# Shaping a minibinder against an ASCH domain protein

The target is an ASCH domain-containing protein from Gammaproteobacteria. Its site combines a helix bearing exposed aromatic side chains with neighboring loops and strands.

Target sequence: MRLASIEEDYWRLRNGEESHRNNPETFWIPTLDARKSLKIGDAAQIILEIEFEDENGDVYVESERGYVIVSELVSDKFIGILDFQPSCIDPDELGVYLGFGVEIPFSVEHIIDISRPPQSYIDWQLGQKPERRWSRN

Starting 72-residue minibinder: KIDFDNPTNEEMSQLRPYMRVLNKKASELGLVLSESLINEEYKEDWKEALEEKFSEEEAEKVLSFLKRFFNQ

The two are predicted to dock like this:
């Protein structure tokens, strides 16, 4: 299963392990063991890096952090359901993948926080068809 | 339309447009929706967010249902 890239998808996930290495006293991440132990229904915080074009044709990358709820374990990676709406994305815009409720592929290096929502919320979010599915290649 | 008294699993997926609006509002307030949805402190914030996109009557019905469903 491939991860998202700016070149193919116009978005990607920031490497949180790299961010921690660069700023170890100010950018905290869970231990590798905790991140590897993520299970279905857990929430993982990630940072989206999203490419967009302004009115003048200039290209920018915006970052937005939020949570995904783990829906599937795929080899050494995860699929999570995006549990927030990126503010820089119009949910009604045609051809846009990102939005509340879509599948997000991620790996342990992308996880910057771990939590678990109330079970009724997990059941609701995971008990329905995702808005968009990510190819498992 | 949702039967707010006895929703089916299909009707549960119809909540997503409302939950998207509430999630955006929660983010604006620095909250995680899954943890704050049933918190009475933010009830008016939820109502106002829904009323921007839906009718006042629909917003009230949805909030009443969400409180019942996600509280038990």
């Amino acid at each position: 299963m491939r991860l998202a890239s700016i070149e193919e998808d116009y978005w990607r996930l920031r490497n949180g392990e790299e961010s921690h290495r660069n700023n170890p006293e100010t950018f905290w991440i869970p231990t590798l063991d905790a991140r590897k132990s993520l299970k279905i229904g857990d929430a993982a915080q990630i940072i989206l890096e999203i490419e967009f074009e302004d009115e003048n044709g200039d290209v920018y990358v915006e970052s937005e952090r939020g949570y995904v709820i783990v829906s599937e374990l795929v080899s050494d990676k995860f699929i999570g359901i995006l549990d927030f709406q990126p503010s820089c994305i119009d949910p009604d815009e045609l051809g846009v993948y990102l939005g509340f409720g879509v599948e997000i592929p991620f790996s342990v290096e992308h996880i910057i926080d771990i939590s678990r929502p109330p079970q009724s919320y997990i059941d609701w979010q995971l008990g329905q068809k995702p808005e968009r599915r990510w190819s498992r290649n | 339309k949702i039967d707010f008294d006895n929703p089916t699993n299909e009707e549960m997926s119809q909540l997503r447009p409302y939950m998207r609006v509430l999630n955006k509002k929660a983010s604006e307030l620095g909250l995680v929706l899954s943890e704050s949805l049933i918190n009475e402190e933010y009830k008016e914030d939820w109502k106002e967010a829904l009323e921007e996109k839906f009718s006042e009557e629909e917003a009230e019905k949805v909030l009443s249902f969400l409180k019942r469903f996600f509280n038990q």

All structures and outcomes here are predicted, not measured, and real binding may differ.

The binder's first helix lays Met12, Leu15 and Met19 against target Trp124, while binder Arg16 pairs with target Glu131. A binder loop reaches target Tyr67 and Pro117, and the third helix meets the target's helix. Each variant is made from, and compared with, the best design so far, called the baseline.

## The first helix and its neighbors

What happens with S13N, R20K, N23D and F70Y?

Result: The variant ranks lower, and its placement is uncertain. In the baseline, binder Arg20 rests against target Phe100, and binder Asn23 hydrogen-bonds to the target backbone at Asp83 and Gln85. Aspartate lacks asparagine's hydrogen-bond donor and may repel target Asp83, though any of the substitutions could be responsible.

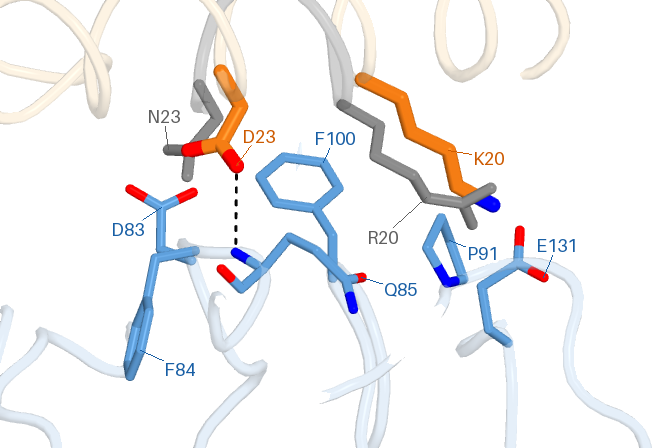
N23D and R20K are shown near target Asp83, Gln85 and Phe100, with old side chains gray, new ones orange and target residues blue. Throughout, dashed lines are the polar contacts of just the one model drawn; the description keeps to bonds found in a majority of the models.

What about N23S with S34P?

Result: This pair ranks far higher and becomes the baseline. Binder Ser23 still touches target Phe84 and Phe100 and bonds to the backbone of Gln85, giving up the bond to Asp83. Binder Pro34 stays against target Tyr121 and trades Pro117 for Pro118. Serine may fit a tight space better, and proline may stiffen the loop, but their contributions cannot be separated.

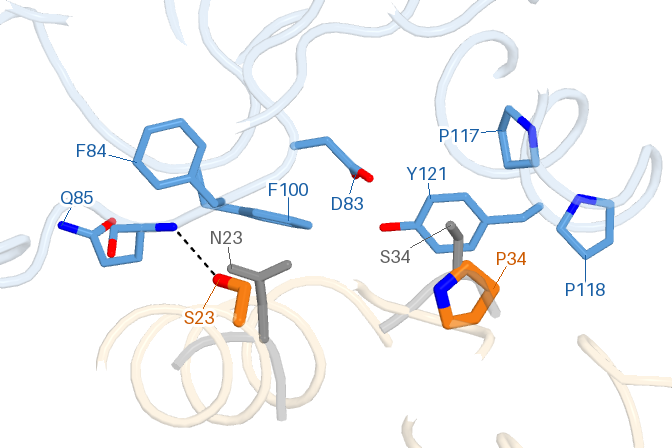
N23S and S34P appear with target Phe84, Gln85, Phe100, Pro118 and Tyr121.

How do L15D, R16P, E28A and P34V fare?

Result: The set is computed to be strongly unfavorable, with no reliable binding arrangement. Binder Leu15 normally covers target Trp124, where a charge would probably be costly. Proline removes binder Arg16's salt bridge and may also distort the helix.

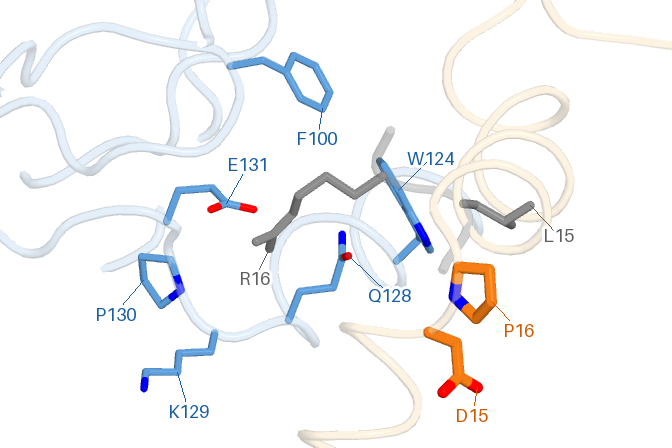
R16P and L15D are overlaid on the baseline pose near target Trp124, Gln128 and Glu131.

Where do L15S, R20H, F69L and F70Y leave the design?

Result: It ranks far lower and cannot be placed confidently. Serine offers target Trp124 little nonpolar surface. Histidine, shorter and mostly neutral, seems unlikely to keep the salt bridge that binder Arg20 makes to target Glu131 in this baseline.

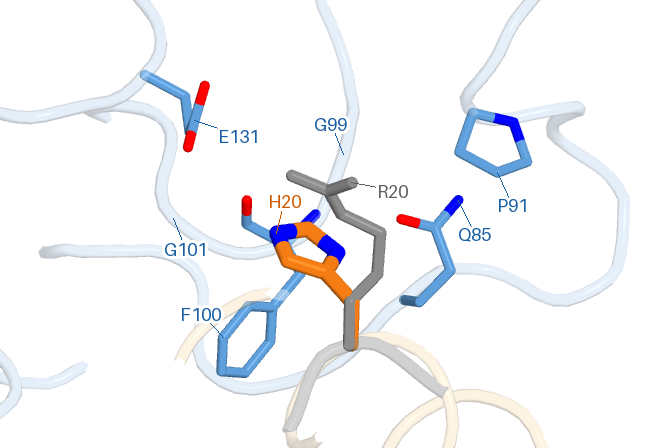
R20H is overlaid on the baseline pose beside target Gln85, Pro91, Phe100 and Glu131.

What follows from E10A, R16K, P34F and S36Y?

Result: The ranking is about the same, so the baseline stays. Binder Lys16 loses target Phe100 and the hydrogen bond to Gln128, but keeps the Glu131 salt bridge and the bond to Lys129's backbone, which may matter more. Binder Phe34 lies against target Ala43, Tyr67, Pro117 and Tyr121. Binder positions 10 and 36 make no lasting contact.

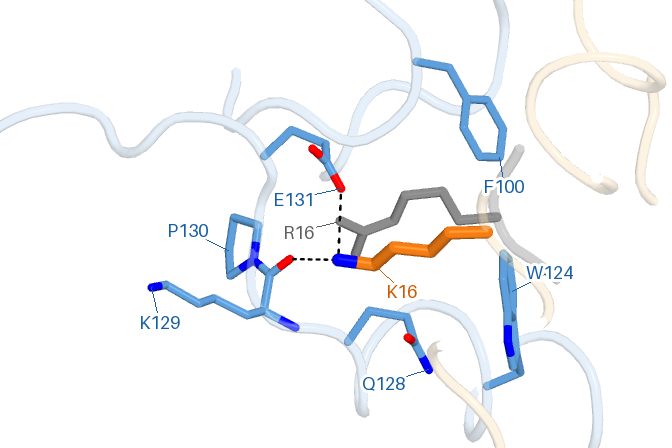
R16K is shown with target Phe100, Gln128, Lys129 and Glu131.

And D5E, R16I, F54Y and F70M?

Result: This combination is computed to be very unfavorable. Binder Ile16 touches target Trp124 and Gln128 but supplies none of arginine's polar bonds, a plausible cause. Methionine at binder position 70 also exchanges target Ser120 and Trp124 for Pro118. The other substitutions lie outside the interface.

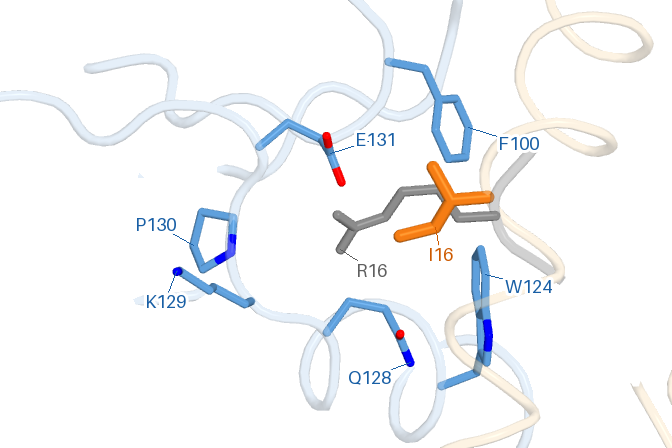
R16I appears beside target Trp124, Gln128 and Glu131.

What do S13Y, R16E, K24Q and E35D do?

Result: The variant ranks much lower. Binder Glu16 sets a negative charge beside target Glu131, probably turning attraction into repulsion, and binder Gln24 lacks lysine's bond to the backbone of target Ser87. A new bond from binder Tyr13 to the backbone of target Gly127 apparently cannot compensate.

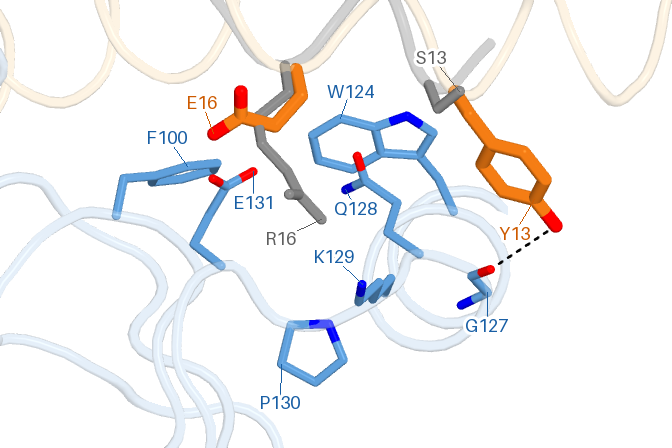
R16E and S13Y are drawn with target Gly127, Gln128 and Glu131.

## The binder's loop and third helix

How does E35K with F70L compare?

Result: The pair ranks lower. Binder Phe70 spans target Ser120, Tyr121 and Trp124, whereas leucine reaches only Tyr121, although binder Phe69 picks up the tryptophan. Binder Lys35 loses glutamate's faint contact with target Pro117 and Pro118. Either the smaller side chain or the reversed charge could explain the drop.

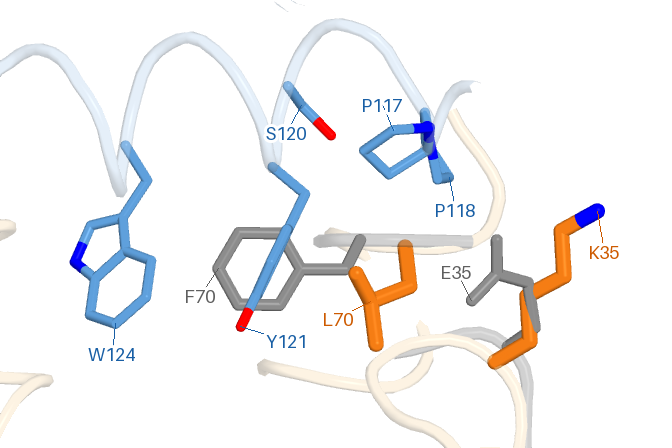
F70L and E35K are shown near target Pro118, Ser120, Tyr121 and Trp124.

What comes of V32Y and N71S?

Result: Together they are computed to be roughly neutral and are not kept. Binder Tyr32 retains valine's contact with target Tyr67 and adds a hydrogen bond to target Gln45, while binder position 71 stays clear of the target. An added hydrogen bond need not help, perhaps because it replaces one to water.

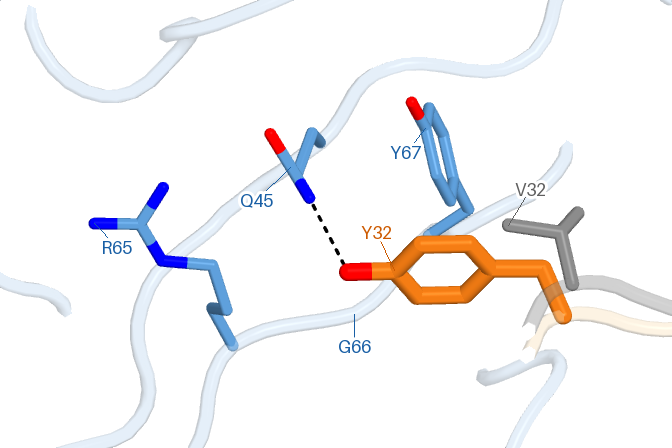
V32Y appears with target Gln45 and Tyr67.

What if the substitutions are E35A and F69K?

Result: The ranking hardly moves, and the baseline stands. Binder Lys69 loses the ring's contact with target Ser120 but keeps the hydrogen bond, which comes from the binder's backbone. Neither original side chain seems essential in this setting.

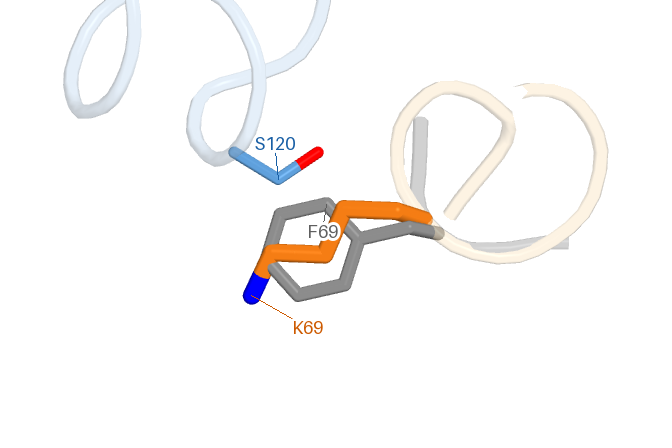
F69K is shown beside target Ser120.

How about L33Q and E35Q?

Result: The variant ranks far lower. Binder residue 33 goes from grazing target Asp83 to grazing Ser115. Binder Gln35 meets target Pro118 as binder Pro34 leaves it, and binder Arg16 loses its hydrogen bond to target Gln128. These modest shifts do not readily explain so large a drop; the leucine may support the binder's own fold.

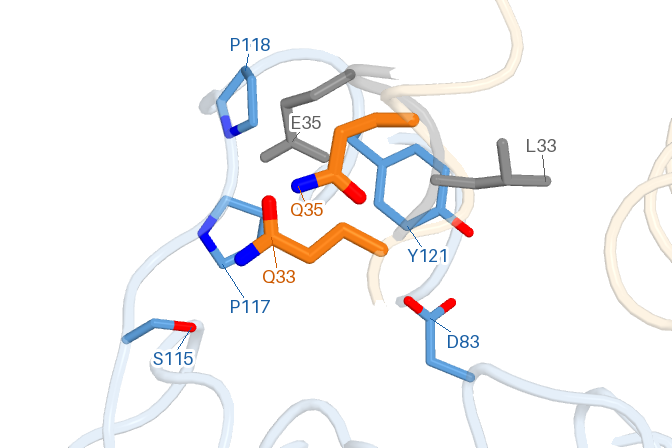
E35Q and L33Q appear near target Asp83, Ser115 and Pro118, with the old binder overlaid on the new pose.

## Around the target's aromatic surface

What is the effect of R16M, M19I, R20L and K24F?

Result: It is computed to be highly unfavorable, and no dependable pose emerges. Replacing binder Arg16 and Arg20 removes the partners of target Glu131. Branched isoleucine may also fit poorly where binder Met19 lies among target Phe100, Tyr121 and Trp124. Hydrophobicity alone seems insufficient for this aromatic site with its polar rim.

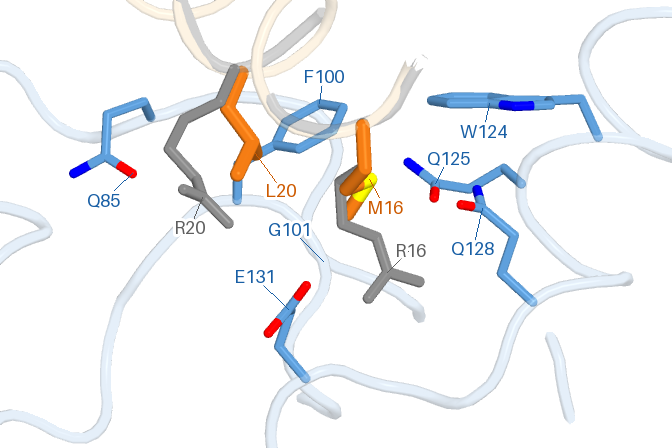
R16M and R20L are overlaid on the baseline pose near target Phe100, Trp124 and Glu131.

How do E11D, V32Y, L37I and F70L perform?

Result: The variant ranks higher and becomes the baseline. Binder Tyr32 now lies against target Ala43 and Asp83 as well as Tyr67, and hydrogen-bonds to Asp83. Binder Leu70 touches only target Tyr121, while binder Phe69 takes up Trp124 and binder Glu35 bonds to target Ser115. Binder Pro34 shifts to target Pro117, and binder Asp11 and Ile37 make no steady contact.

Earlier variants containing V32Y or F70L bring no gain, so context seems to matter. The tyrosine's new seating may contribute, but no substitution earns the credit alone.

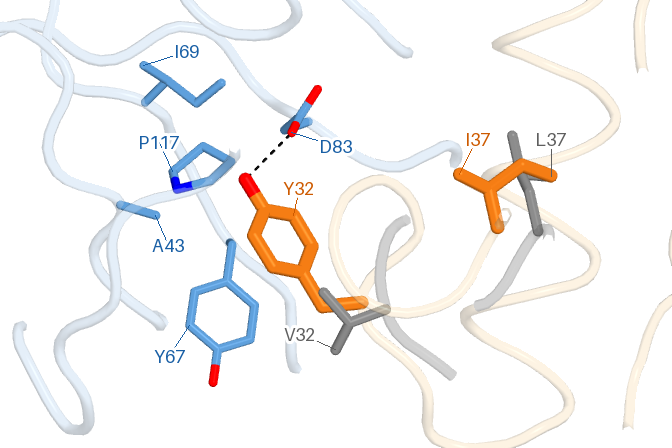
V32Y and L37I are shown with target Ala43, Tyr67, Asp83 and Pro117.

What happens on adding S13E, R20Y, Y32N and P34K?

Result: The design ranks much lower. Binder Tyr20 loses target Phe100 and the Glu131 salt bridge, and binder Asn32 retains only target Tyr67. Binder Lys34 forms a salt bridge with target Asp83, which seems too little to offset the losses.

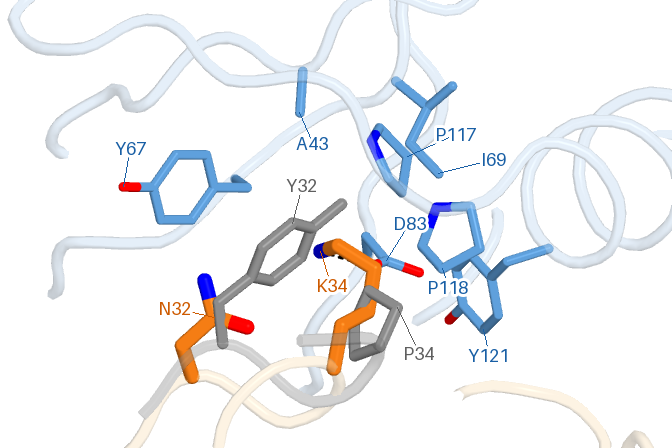
P34K and Y32N appear beside target Tyr67, Asp83, Pro117 and Tyr121.

What about S23L, Y32S, P34V and L70M?

Result: These are computed to be strongly unfavorable. Binder Leu23 still meets target Phe84 and Phe100 but loses the bond to Gln85's backbone. Binder Ser32 and Val34 make no stable target contact, while binder Met70 stays on target Tyr121. The missing bond and loosened loop are plausible causes.

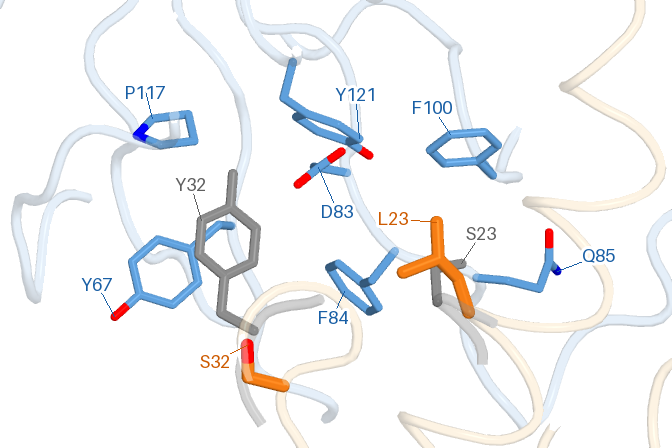
S23L and Y32S are drawn with target Tyr67, Asp83, Phe84, Gln85 and Phe100.

Where does P34D with L70F land?

Result: It ranks far lower. Binder Phe70 regains target Ser120 and Trp124, but binder Asp34 sits close to target Asp83, and binder Tyr32 loses its bond to that residue and its contact with target Ala43. Repulsion between the aspartates is a likely explanation.

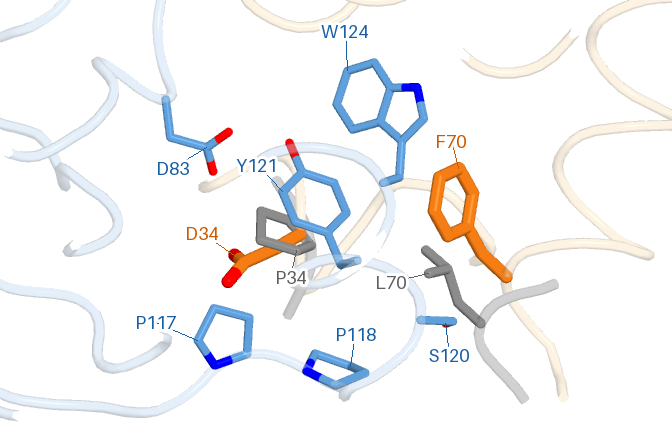
P34D and L70F are shown near target Asp83, Pro117, Tyr121 and Trp124.

What do R16G, S23Q, S27A and F69E bring?

Result: The variant is computed to be very unfavorable, and its position on the target is unresolved. Glycine removes binder Arg16's side chain and may weaken the helix. Glutamine may crowd binder Ser23's place beside target Phe84, and glutamate seems a poor replacement for binder Phe69 against target Trp124.

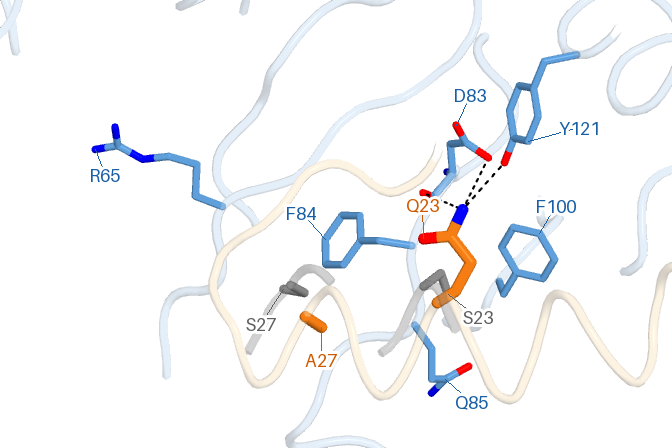
S23Q and S27A appear with target Arg65, Phe84, Gln85 and Phe100.

## The whole interface

The best design carries E11D, N23S, V32Y, S34P, L37I and F70L. It ranks far higher than the start, and its interface is predicted with confidence.

Final sequence: KIDFDNPTNEDMSQLRPYMRVLSKKASELGLYLPESIINEEYKEDWKEALEEKFSEEEAEKVLSFLKRFLNQ

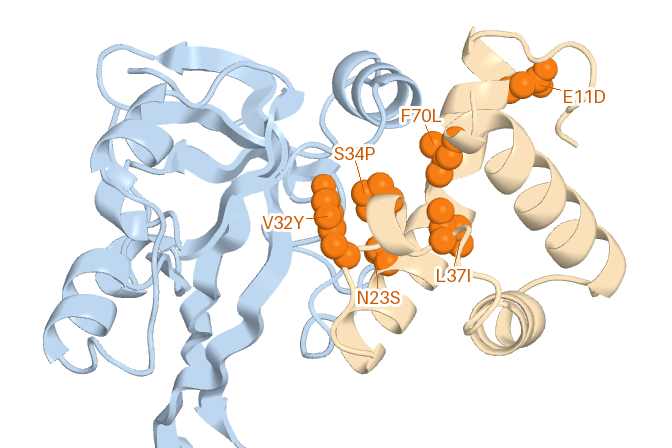
The final complex shows the target in pale blue, the binder in pale orange and side chains that differ from the start as orange spheres.

The predictions favor nonpolar side chains over the target's aromatic surface. Binder Met12, Leu15, Met19 and Phe69 surround target Trp124, and binder Met19 and Leu70 meet target Tyr121. Beside this patch, they favor long, positive side chains at binder positions 16 and 20, facing target Glu131. Lysine appears tolerable at 16, while every variant lacking a positive charge there ranks far lower.

At binder position 23, the favored residue is small and polar, able to bond to the backbone of target Gln85. In the binder's loop, the favored combination has Tyr32 reaching target Tyr67 and Asp83, leucine at 33 and proline at 34, where phenylalanine also seems tolerated.

The predictions argue against negative charge near target Asp83 or Glu131, polar replacements for binder Leu15, and proline or glycine at binder position 16. Because every variant combines substitutions, these preferences are inferences from the overall pattern.